# Changing a nanobody at the surface of RelE toxin

The nanobody covers a patch of the bacterial addiction module toxin RelE where a helix, several strands and their neighbouring loops meet. This surface mixes acidic and basic side chains with an exposed tyrosine and tryptophan.

Target sequence: MKVIRFLGDSLKCLRSFPEGARQDSGYQLDKVQRGEQPDDFKPMPSIGKGVEEIRIWDESGTFRIIYTARLADAVFVLHAFQKKTQATSRKDIDLAKFRYSELMKVFK

Starting nanobody: QLQLVESGGGLVQAGGSMRLSCAASRNVNDAALGWHRQAPGKQRELVAKITRGYTRYADSVKGRFTISRDNTKNTVYLQMNSLKVEDTAVYYCAARFYDSDETYWGQGTQVTVSS

Backbone model:
Amino acid sequence: MKVIRFLGDSLKCLRSFPEGARQDSGYQLDKVQRGEQPDDFKPMPSIGKGVEEIRIWDESGTFRIIYTARLADAVFVLHAFQKKTQATSRKDIDLAKFRYSELMKVFK
Amino acid sequence: QLQLVESGGGLVQAGGSMRLSCAASRNVNDAALGWHRQAPGKQRELVAKITRGYTRYADSVKGRFTISRDNTKNTVYLQMNSLKVEDTAVYYCAARFYDSDETYWGQGTQVTVSS
């Protein structure tokens, strides 16, 4: 079972989700830690190889968790946020890209 | 496009049981499915949600309601037991495909629980 690591403020952001979205997020991340795919996800090759976005549908809105599980024996959460528009914003993509690039420096 | 058609609603006495069905016009294997309800003067609320193997229930219905799906019939069900007057509402079926940000809604079915 892979360990999970939250980069930057991603854990704080995840903990700020409404209770239902937090429960759903925990379930999906637990699946990823077991080597399974999330129920609702999208590959994010623009951010990096092996990067995916978990998509959470909640009554309070739509939430996203950007992560990679293809580095070492760990799941790295790059960013967690509530989606404000139909498309993921440039700001959220750029933050995830930055954190991915910093992560890759550790894994030469 | 997706059409969702609810059935099974009606009048039932408190303590009774009722089963709602929602038939989808096409394959929903790659969709999250759910039931919502709206009582008069209240906001619509989640009742139950089901994905491939994960279910979640509103606290007010936990232990009394069961969501299930039959992918061979493209149908989602809500088994409602131990019904209470406060369960009276219009019940809506909802679907969201995993590759989409769009939620599809049914037209709703009335459930009325009398004492």

Residues are numbered sequentially along each chain, not by an antibody scheme. On the target, the helix presents D24 and Y27, the loops D39, D40 and E59, and the strands R55, W57 and D58. Every change is made in the nanobody, in its binding loops CDR1, CDR2 and CDR3. All structures and outcomes here are computed predictions, and none has been checked by experiment.

## Y54G

What happens when Y54 in CDR2 becomes glycine?

Result: Y54G is predicted to be harmful relative to the starting design. The tyrosine hydrogen-bonds to target D24 and lies against D24 and Y27, whereas glycine has no side chain to offer. The mutant cannot be placed reliably on the target, and the starting design stays.

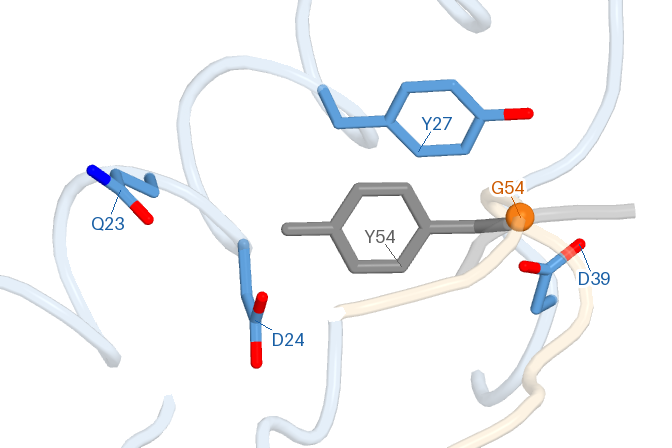
Y54G laid onto the earlier design's pose near target Q23, D24, Y27 and D39, with the old side chain gray, the new one orange and target residues blue. These views use one predicted model apiece and draw its polar contacts as dashes; a bond that most other predictions lack is treated as absent in the text.

## T51R

How does arginine fare in place of T51 in CDR2?

Result: With T51R, the modelled interaction gets weaker. Threonine hydrogen-bonds to target D39. Arginine could in principle pair with that acid, but it may be too long for the space. The mutant's position is too uncertain to confirm this, and T51 is retained.

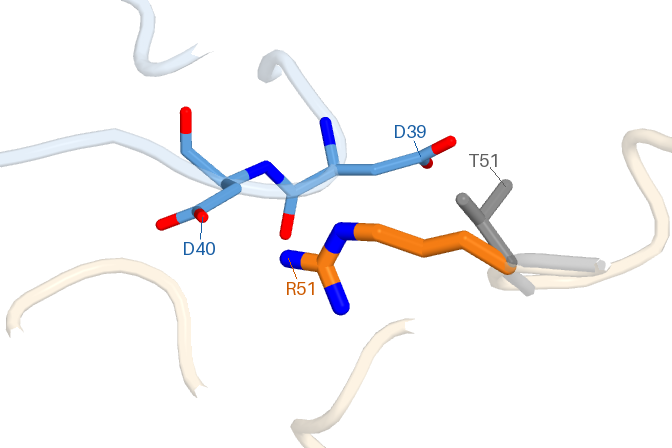
T51R laid onto the earlier design's pose, with target D39 and D40.

## Y54A

What does alanine do at position 54 of CDR2?

Result: Y54A comes out behind the starting design in the prediction and is set aside. No dependable binding geometry emerges. A methyl group cannot make tyrosine's hydrogen bond to target D24, and it probably covers little of Y27.

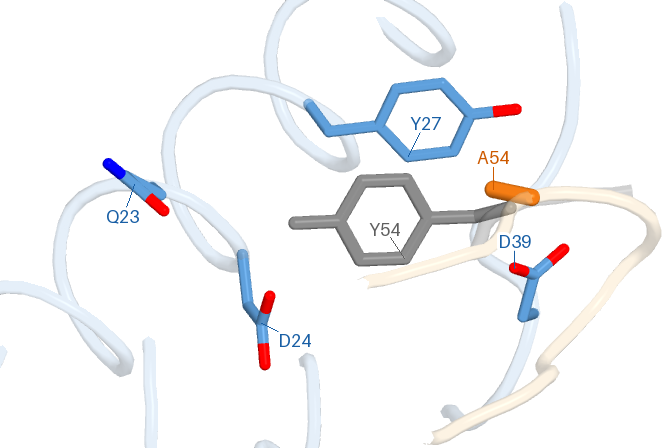
Y54A overlaid on the earlier design's pose, with target Q23, D24, Y27 and D39.

## Y54L

How does leucine compare with tyrosine at the same position?

Result: Y54L is a predicted loss, so the starting design stands. Leucine supplies hydrophobic bulk without a ring or hydroxyl, and its contacts cannot be assigned reliably. Together with glycine and alanine, it suggests that target D24 and Y27 favor a flat aromatic side chain with a polar tip.

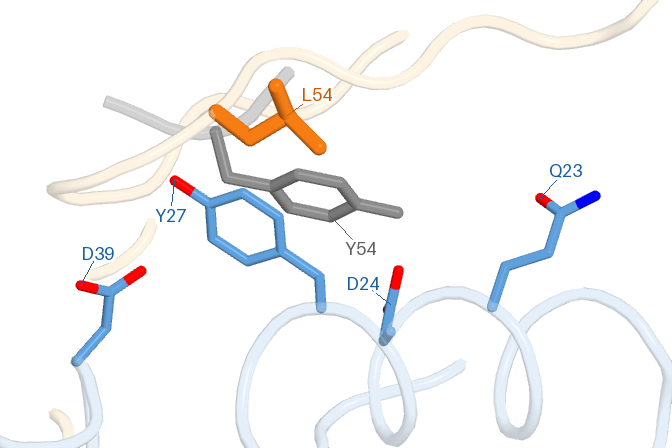
Y54L overlaid on the earlier design's pose, beside target Q23, D24, Y27 and D39.

## A32N

What follows from replacing A32 in CDR1 with asparagine?

Result: A32N is predicted to be helpful, making this mutant the best design so far. Alanine rests against target W57. Asparagine keeps that contact and adds a hydrogen bond to target D40, so its short amide seems to suit both neighbours. Elsewhere, the backbone of binder L46 gains a hydrogen bond to target E59, while binder R56 loses its salt bridge to that residue.

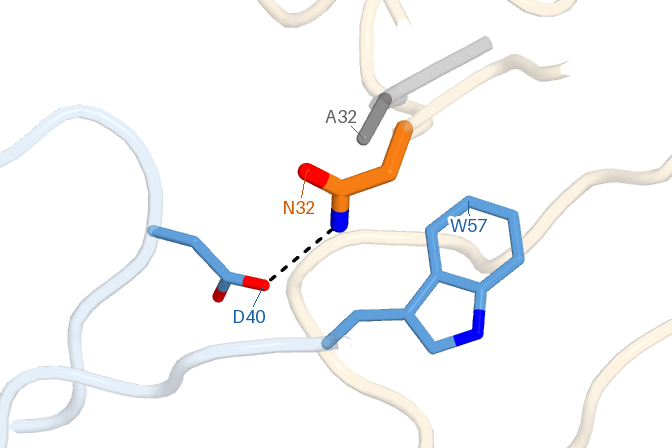
A32N with target D40 and W57.

## Y98D

With N32 in place, what is the effect of turning Y98 in CDR3 into aspartate?

Result: The Y98D mutant is expected to be a much weaker binder and is dropped. Tyrosine sits against target D40, and its backbone hydrogen-bonds to target R55. The mutant has no trustworthy placement, but losing the ring and bringing a negative charge near D40 are plausible causes.

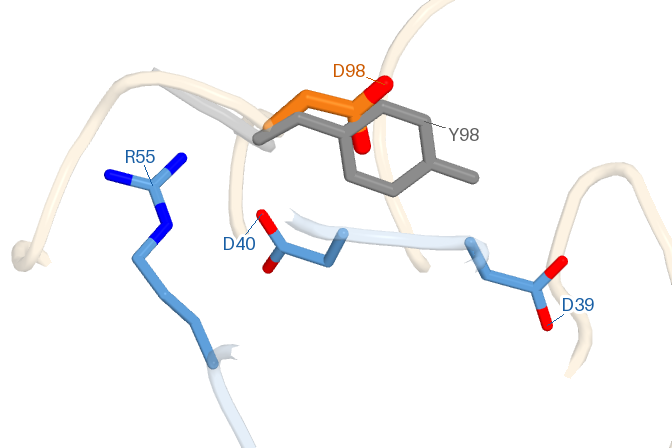
Y98D with target D39, D40 and R55.

## D99Q

What happens when D99 in CDR3 becomes glutamine?

Result: D99Q is a predicted gain and is carried forward with A32N. Aspartate only grazes target R55. With glutamine, the backbone hydrogen-bonds to target D40 and R55, and the side chain bonds to the backbone of target F41. A longer, neutral amide probably fits better beside the acidic loop.

Binder R56 also gains contact with target Q23. In exchange, binder N32 loses its hydrogen bond to D40, binder A94 its contact with W57, and binder S100 its backbone bond to R55.

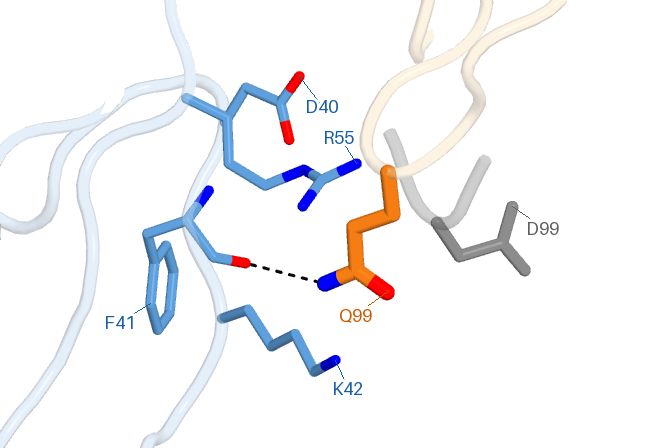
D99Q with target D40, F41, K42 and R55.

## G53I

How does the design respond to isoleucine in place of G53 in CDR2?

Result: G53I falls far behind the best design so far in the prediction and is not kept. Glycine makes only marginal contact with target Y27. A bulky, nonpolar side chain may sit poorly among the polar groups nearby, although the modelled complex is too uncertain to show this.

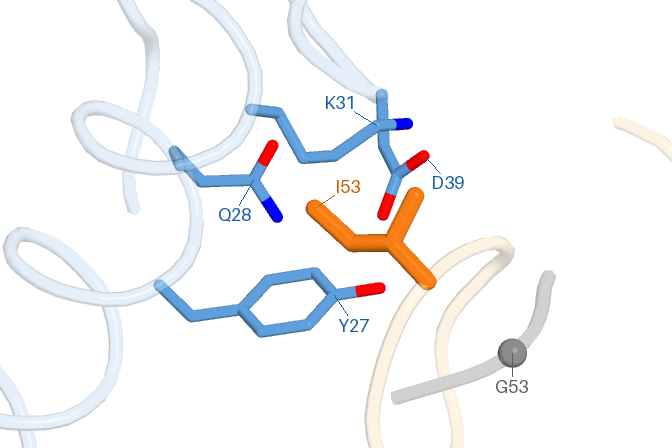
G53I laid onto the earlier design's pose, with target Y27, Q28, K31 and D39.

## Y98N

What does asparagine do in place of Y98 in CDR3?

Result: Y98N is predicted to be very harmful, so tyrosine stays. In the best design so far, the ring lies against target D39 and D40. Asparagine still touches D40 and hydrogen-bonds to the backbone of D39. Binder H36 gains contact with target W57 and binder S100 a backbone bond to target R55, while binder R56 loses contact with target Q23. The new bonds apparently cannot replace the ring's broad surface.

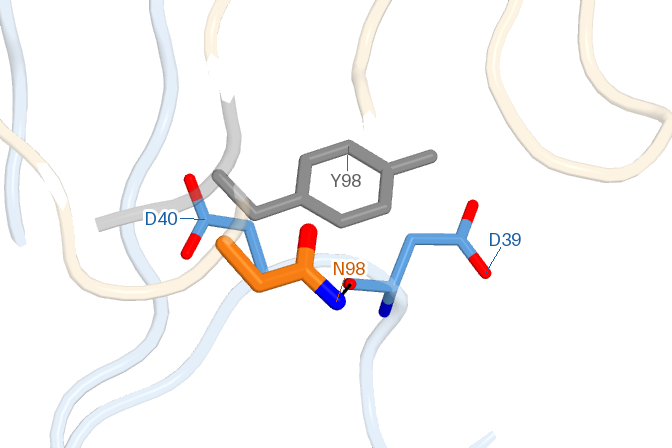
Y98N with target D39 and D40.

## G53T

What happens when G53 in CDR2 becomes threonine?

Result: The modelled interaction gets stronger with G53T, and the change is kept. Where glycine hardly reaches target Y27, threonine nestles against Y27 and D39. Its side chain hydrogen-bonds to target Y27, K31 and D39, and its backbone to Y27. Binder A94 also regains contact with target W57. Threonine and isoleucine both branch close to the backbone, so the hydroxyl and smaller size probably explain their different outcomes.

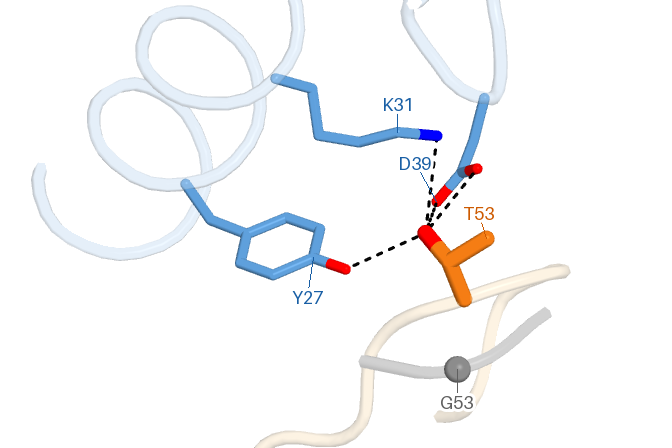
G53T with target Y27, K31 and D39.

## R52G

What is the effect of replacing the neighbouring R52 with glycine?

Result: R52G comes out ahead in the prediction and joins the best design so far. Arginine hydrogen-bonds to the backbone of target D39, which glycine merely brushes. Binder N32 recovers its hydrogen bond to target D40, and binder K49 settles against target D24. However, binder T51 loses its hydrogen bond to D39, and binder T53 loses its packing and backbone bond with target Y27. These mixed shifts do not clearly explain the gain, though glycine may let the loop sit with less strain.

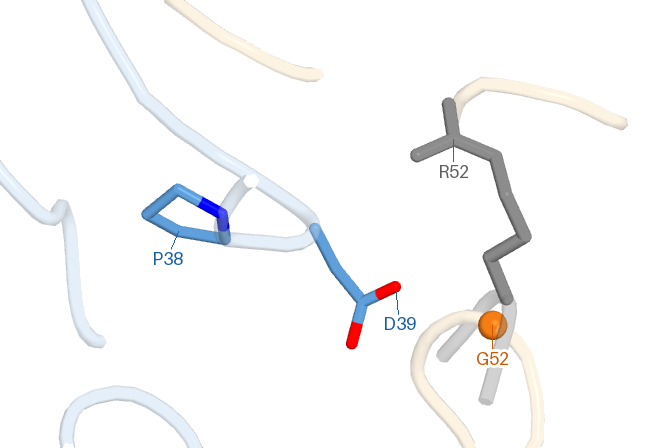
R52G with target P38 and D39.

## A95L

How does leucine fare in place of A95 in CDR3?

Result: A95L is predicted to be harmless but brings no clear benefit, so alanine stays. Both residues only skim target W57, which suggests that this side chain contributes little to the interface. Binder H36 loses contact with W57, and binder K49 and R56 no longer press against target D24, with little net effect.

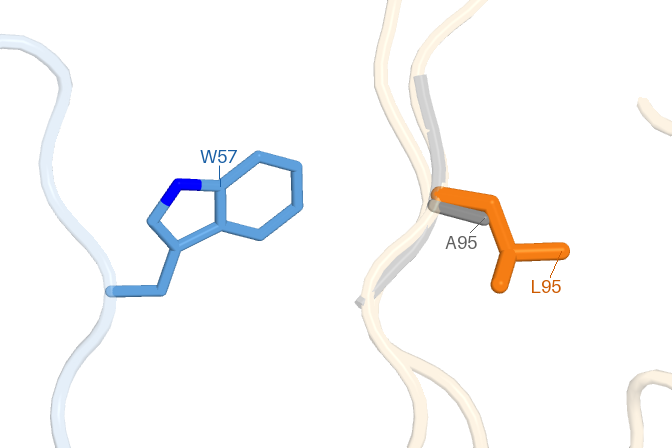
A95L with target W57.

## N32R

What follows when N32 in CDR1 becomes arginine?

Result: N32R is a large predicted loss, and asparagine is retained. Asparagine hydrogen-bonds to target D40 and touches target W57. Arginine touches both, forms a salt bridge with D40 and bonds to the backbone of target R55, so its own contacts do not explain the loss. Its bulk may disturb the wider fit, since binder H36 loses its packing against W57, and binder K49 and R56 theirs against target D24. Yet A95L loses the same contacts without penalty.

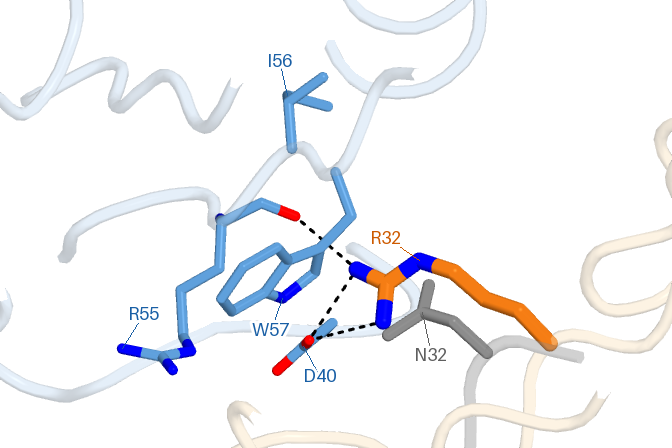
N32R with target D40, R55, I56 and W57.

## R56L

What does leucine do in place of R56 in CDR2?

Result: R56L makes the modelled interaction much weaker and is discarded. Arginine stretches along target G20, Q23 and D24 and forms salt bridges with D24 and D58. Leucine keeps only the G20 contact, and leaving those acids without this positive partner is the likely cost. Binder K49 also loses its packing against D24, binder Y54 its hydrogen bond to D24, and binder R96 its hydrogen bond to target T62.

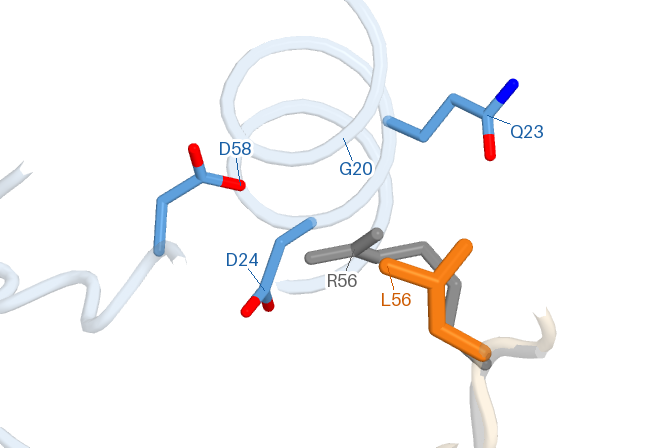
R56L with target G20, Q23, D24 and D58.

## Q99W

How does tryptophan compare with Q99 in CDR3?

Result: The Q99W mutant is expected to be a far weaker binder, so glutamine stays. Tryptophan preserves the hydrogen bonds to target D40, R55 and F41 and adds packing against F41 and K42. Binder S100 gains a backbone bond to R55, while binder K49 loses its packing against target D24 and binder R96 its bond to target T62. The contacts leave the size of the loss unexplained, though the large ring may be hard to accommodate.

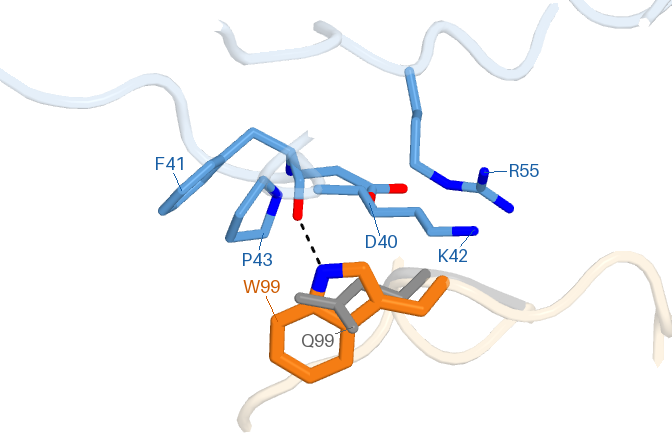
Q99W with target D40, F41, K42, P43 and R55.

## Y98Q

What happens when Y98 in CDR3 becomes glutamine?

Result: Y98Q is predicted to be strongly harmful and is not adopted. Glutamine stays against target D40 but trades tyrosine's packing against D39 for a hydrogen bond to its backbone. Binder Q99 loses its backbone bond to D40, binder R96 its bond to target T62, and binder K49 its packing against target D24. As with aspartate and asparagine, a smaller polar group seems a poor substitute for the ring.

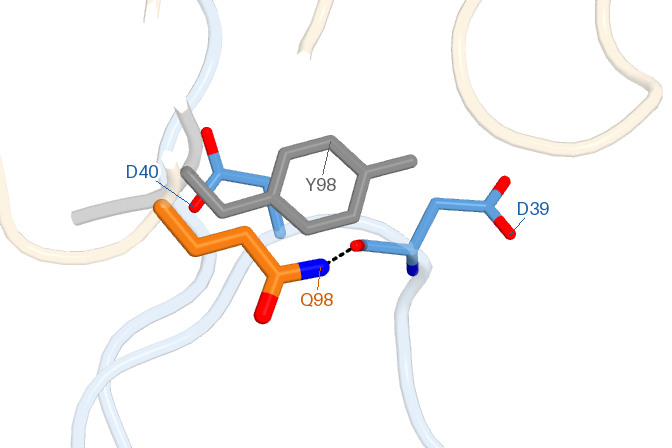
Y98Q with target D39 and D40.

## Q99Y

What is the effect of tyrosine at position 99 of CDR3?

Result: Q99Y comes out far behind in the prediction, and glutamine remains. Tyrosine keeps the backbone bonds to target D40 and R55 and leans on target F41 and K42, but lacks glutamine's bond to the F41 backbone. Binder K49 also loses its packing against target D24. Tryptophan keeps the F41 bond and still fares badly, so aromatic bulk is the more likely shared problem.

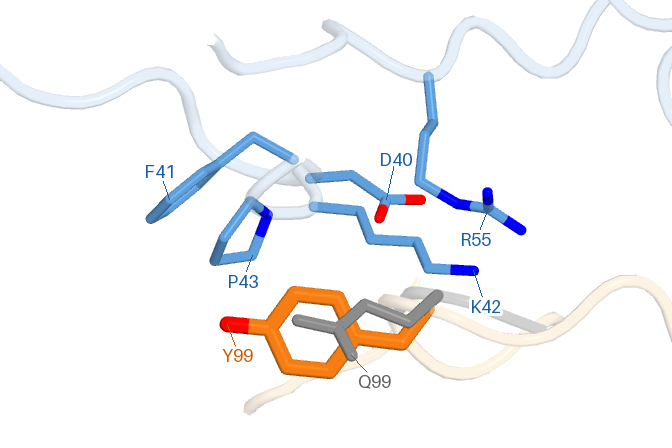
Q99Y with target D40, F41, K42, P43 and R55.

## The overall best design

The best design combines A32N, R52G, G53T and D99Q, and it is expected to be a much stronger binder than the starting nanobody.

Final sequence: QLQLVESGGGLVQAGGSMRLSCAASRNVNDANLGWHRQAPGKQRELVAKITGTYTRYADSVKGRFTISRDNTKNTVYLQMNSLKVEDTAVYYCAARFYQSDETYWGQGTQVTVSS

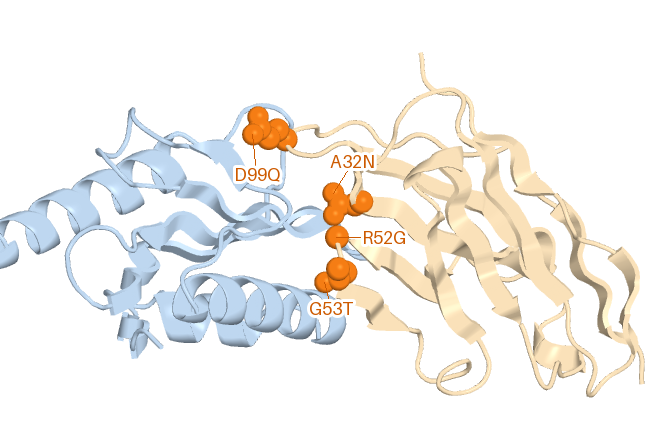
The whole final complex, with the target pale blue, the binder pale orange and the side chains that differ from the start as orange spheres.

## What RelE wants from a binder

At the target's helix, the predictions favor tyrosine at binder position 54, lying against D24 and Y27. They also favor positive charge nearby: binder K49 pairs with target D24, and binder R56 with D24 and D58.

Around the target's acidic D39 and D40, they favor tyrosine at binder position 98 and modest, neutral polar side chains: asparagine at 32, threonine at 51 and 53, and glutamine at 99. Glycine is preferred to arginine at 52. The contacts that T53 first makes are not evident in the final model, so its role there is less certain.

Target W57 is surrounded by binder N32, H36, A94, R96 and T103, while binder D101 forms salt bridges with target R55, R64 and K83. Of these binder positions only 32 is varied, so the others are supported by modelled contacts alone.

The predictions argue against removing the rings at binder positions 54 and 98 or the charge at 56. They also disfavor arginine at 32 or 51, isoleucine at 53 and large aromatics at 99, even where a bigger side chain adds contacts of its own.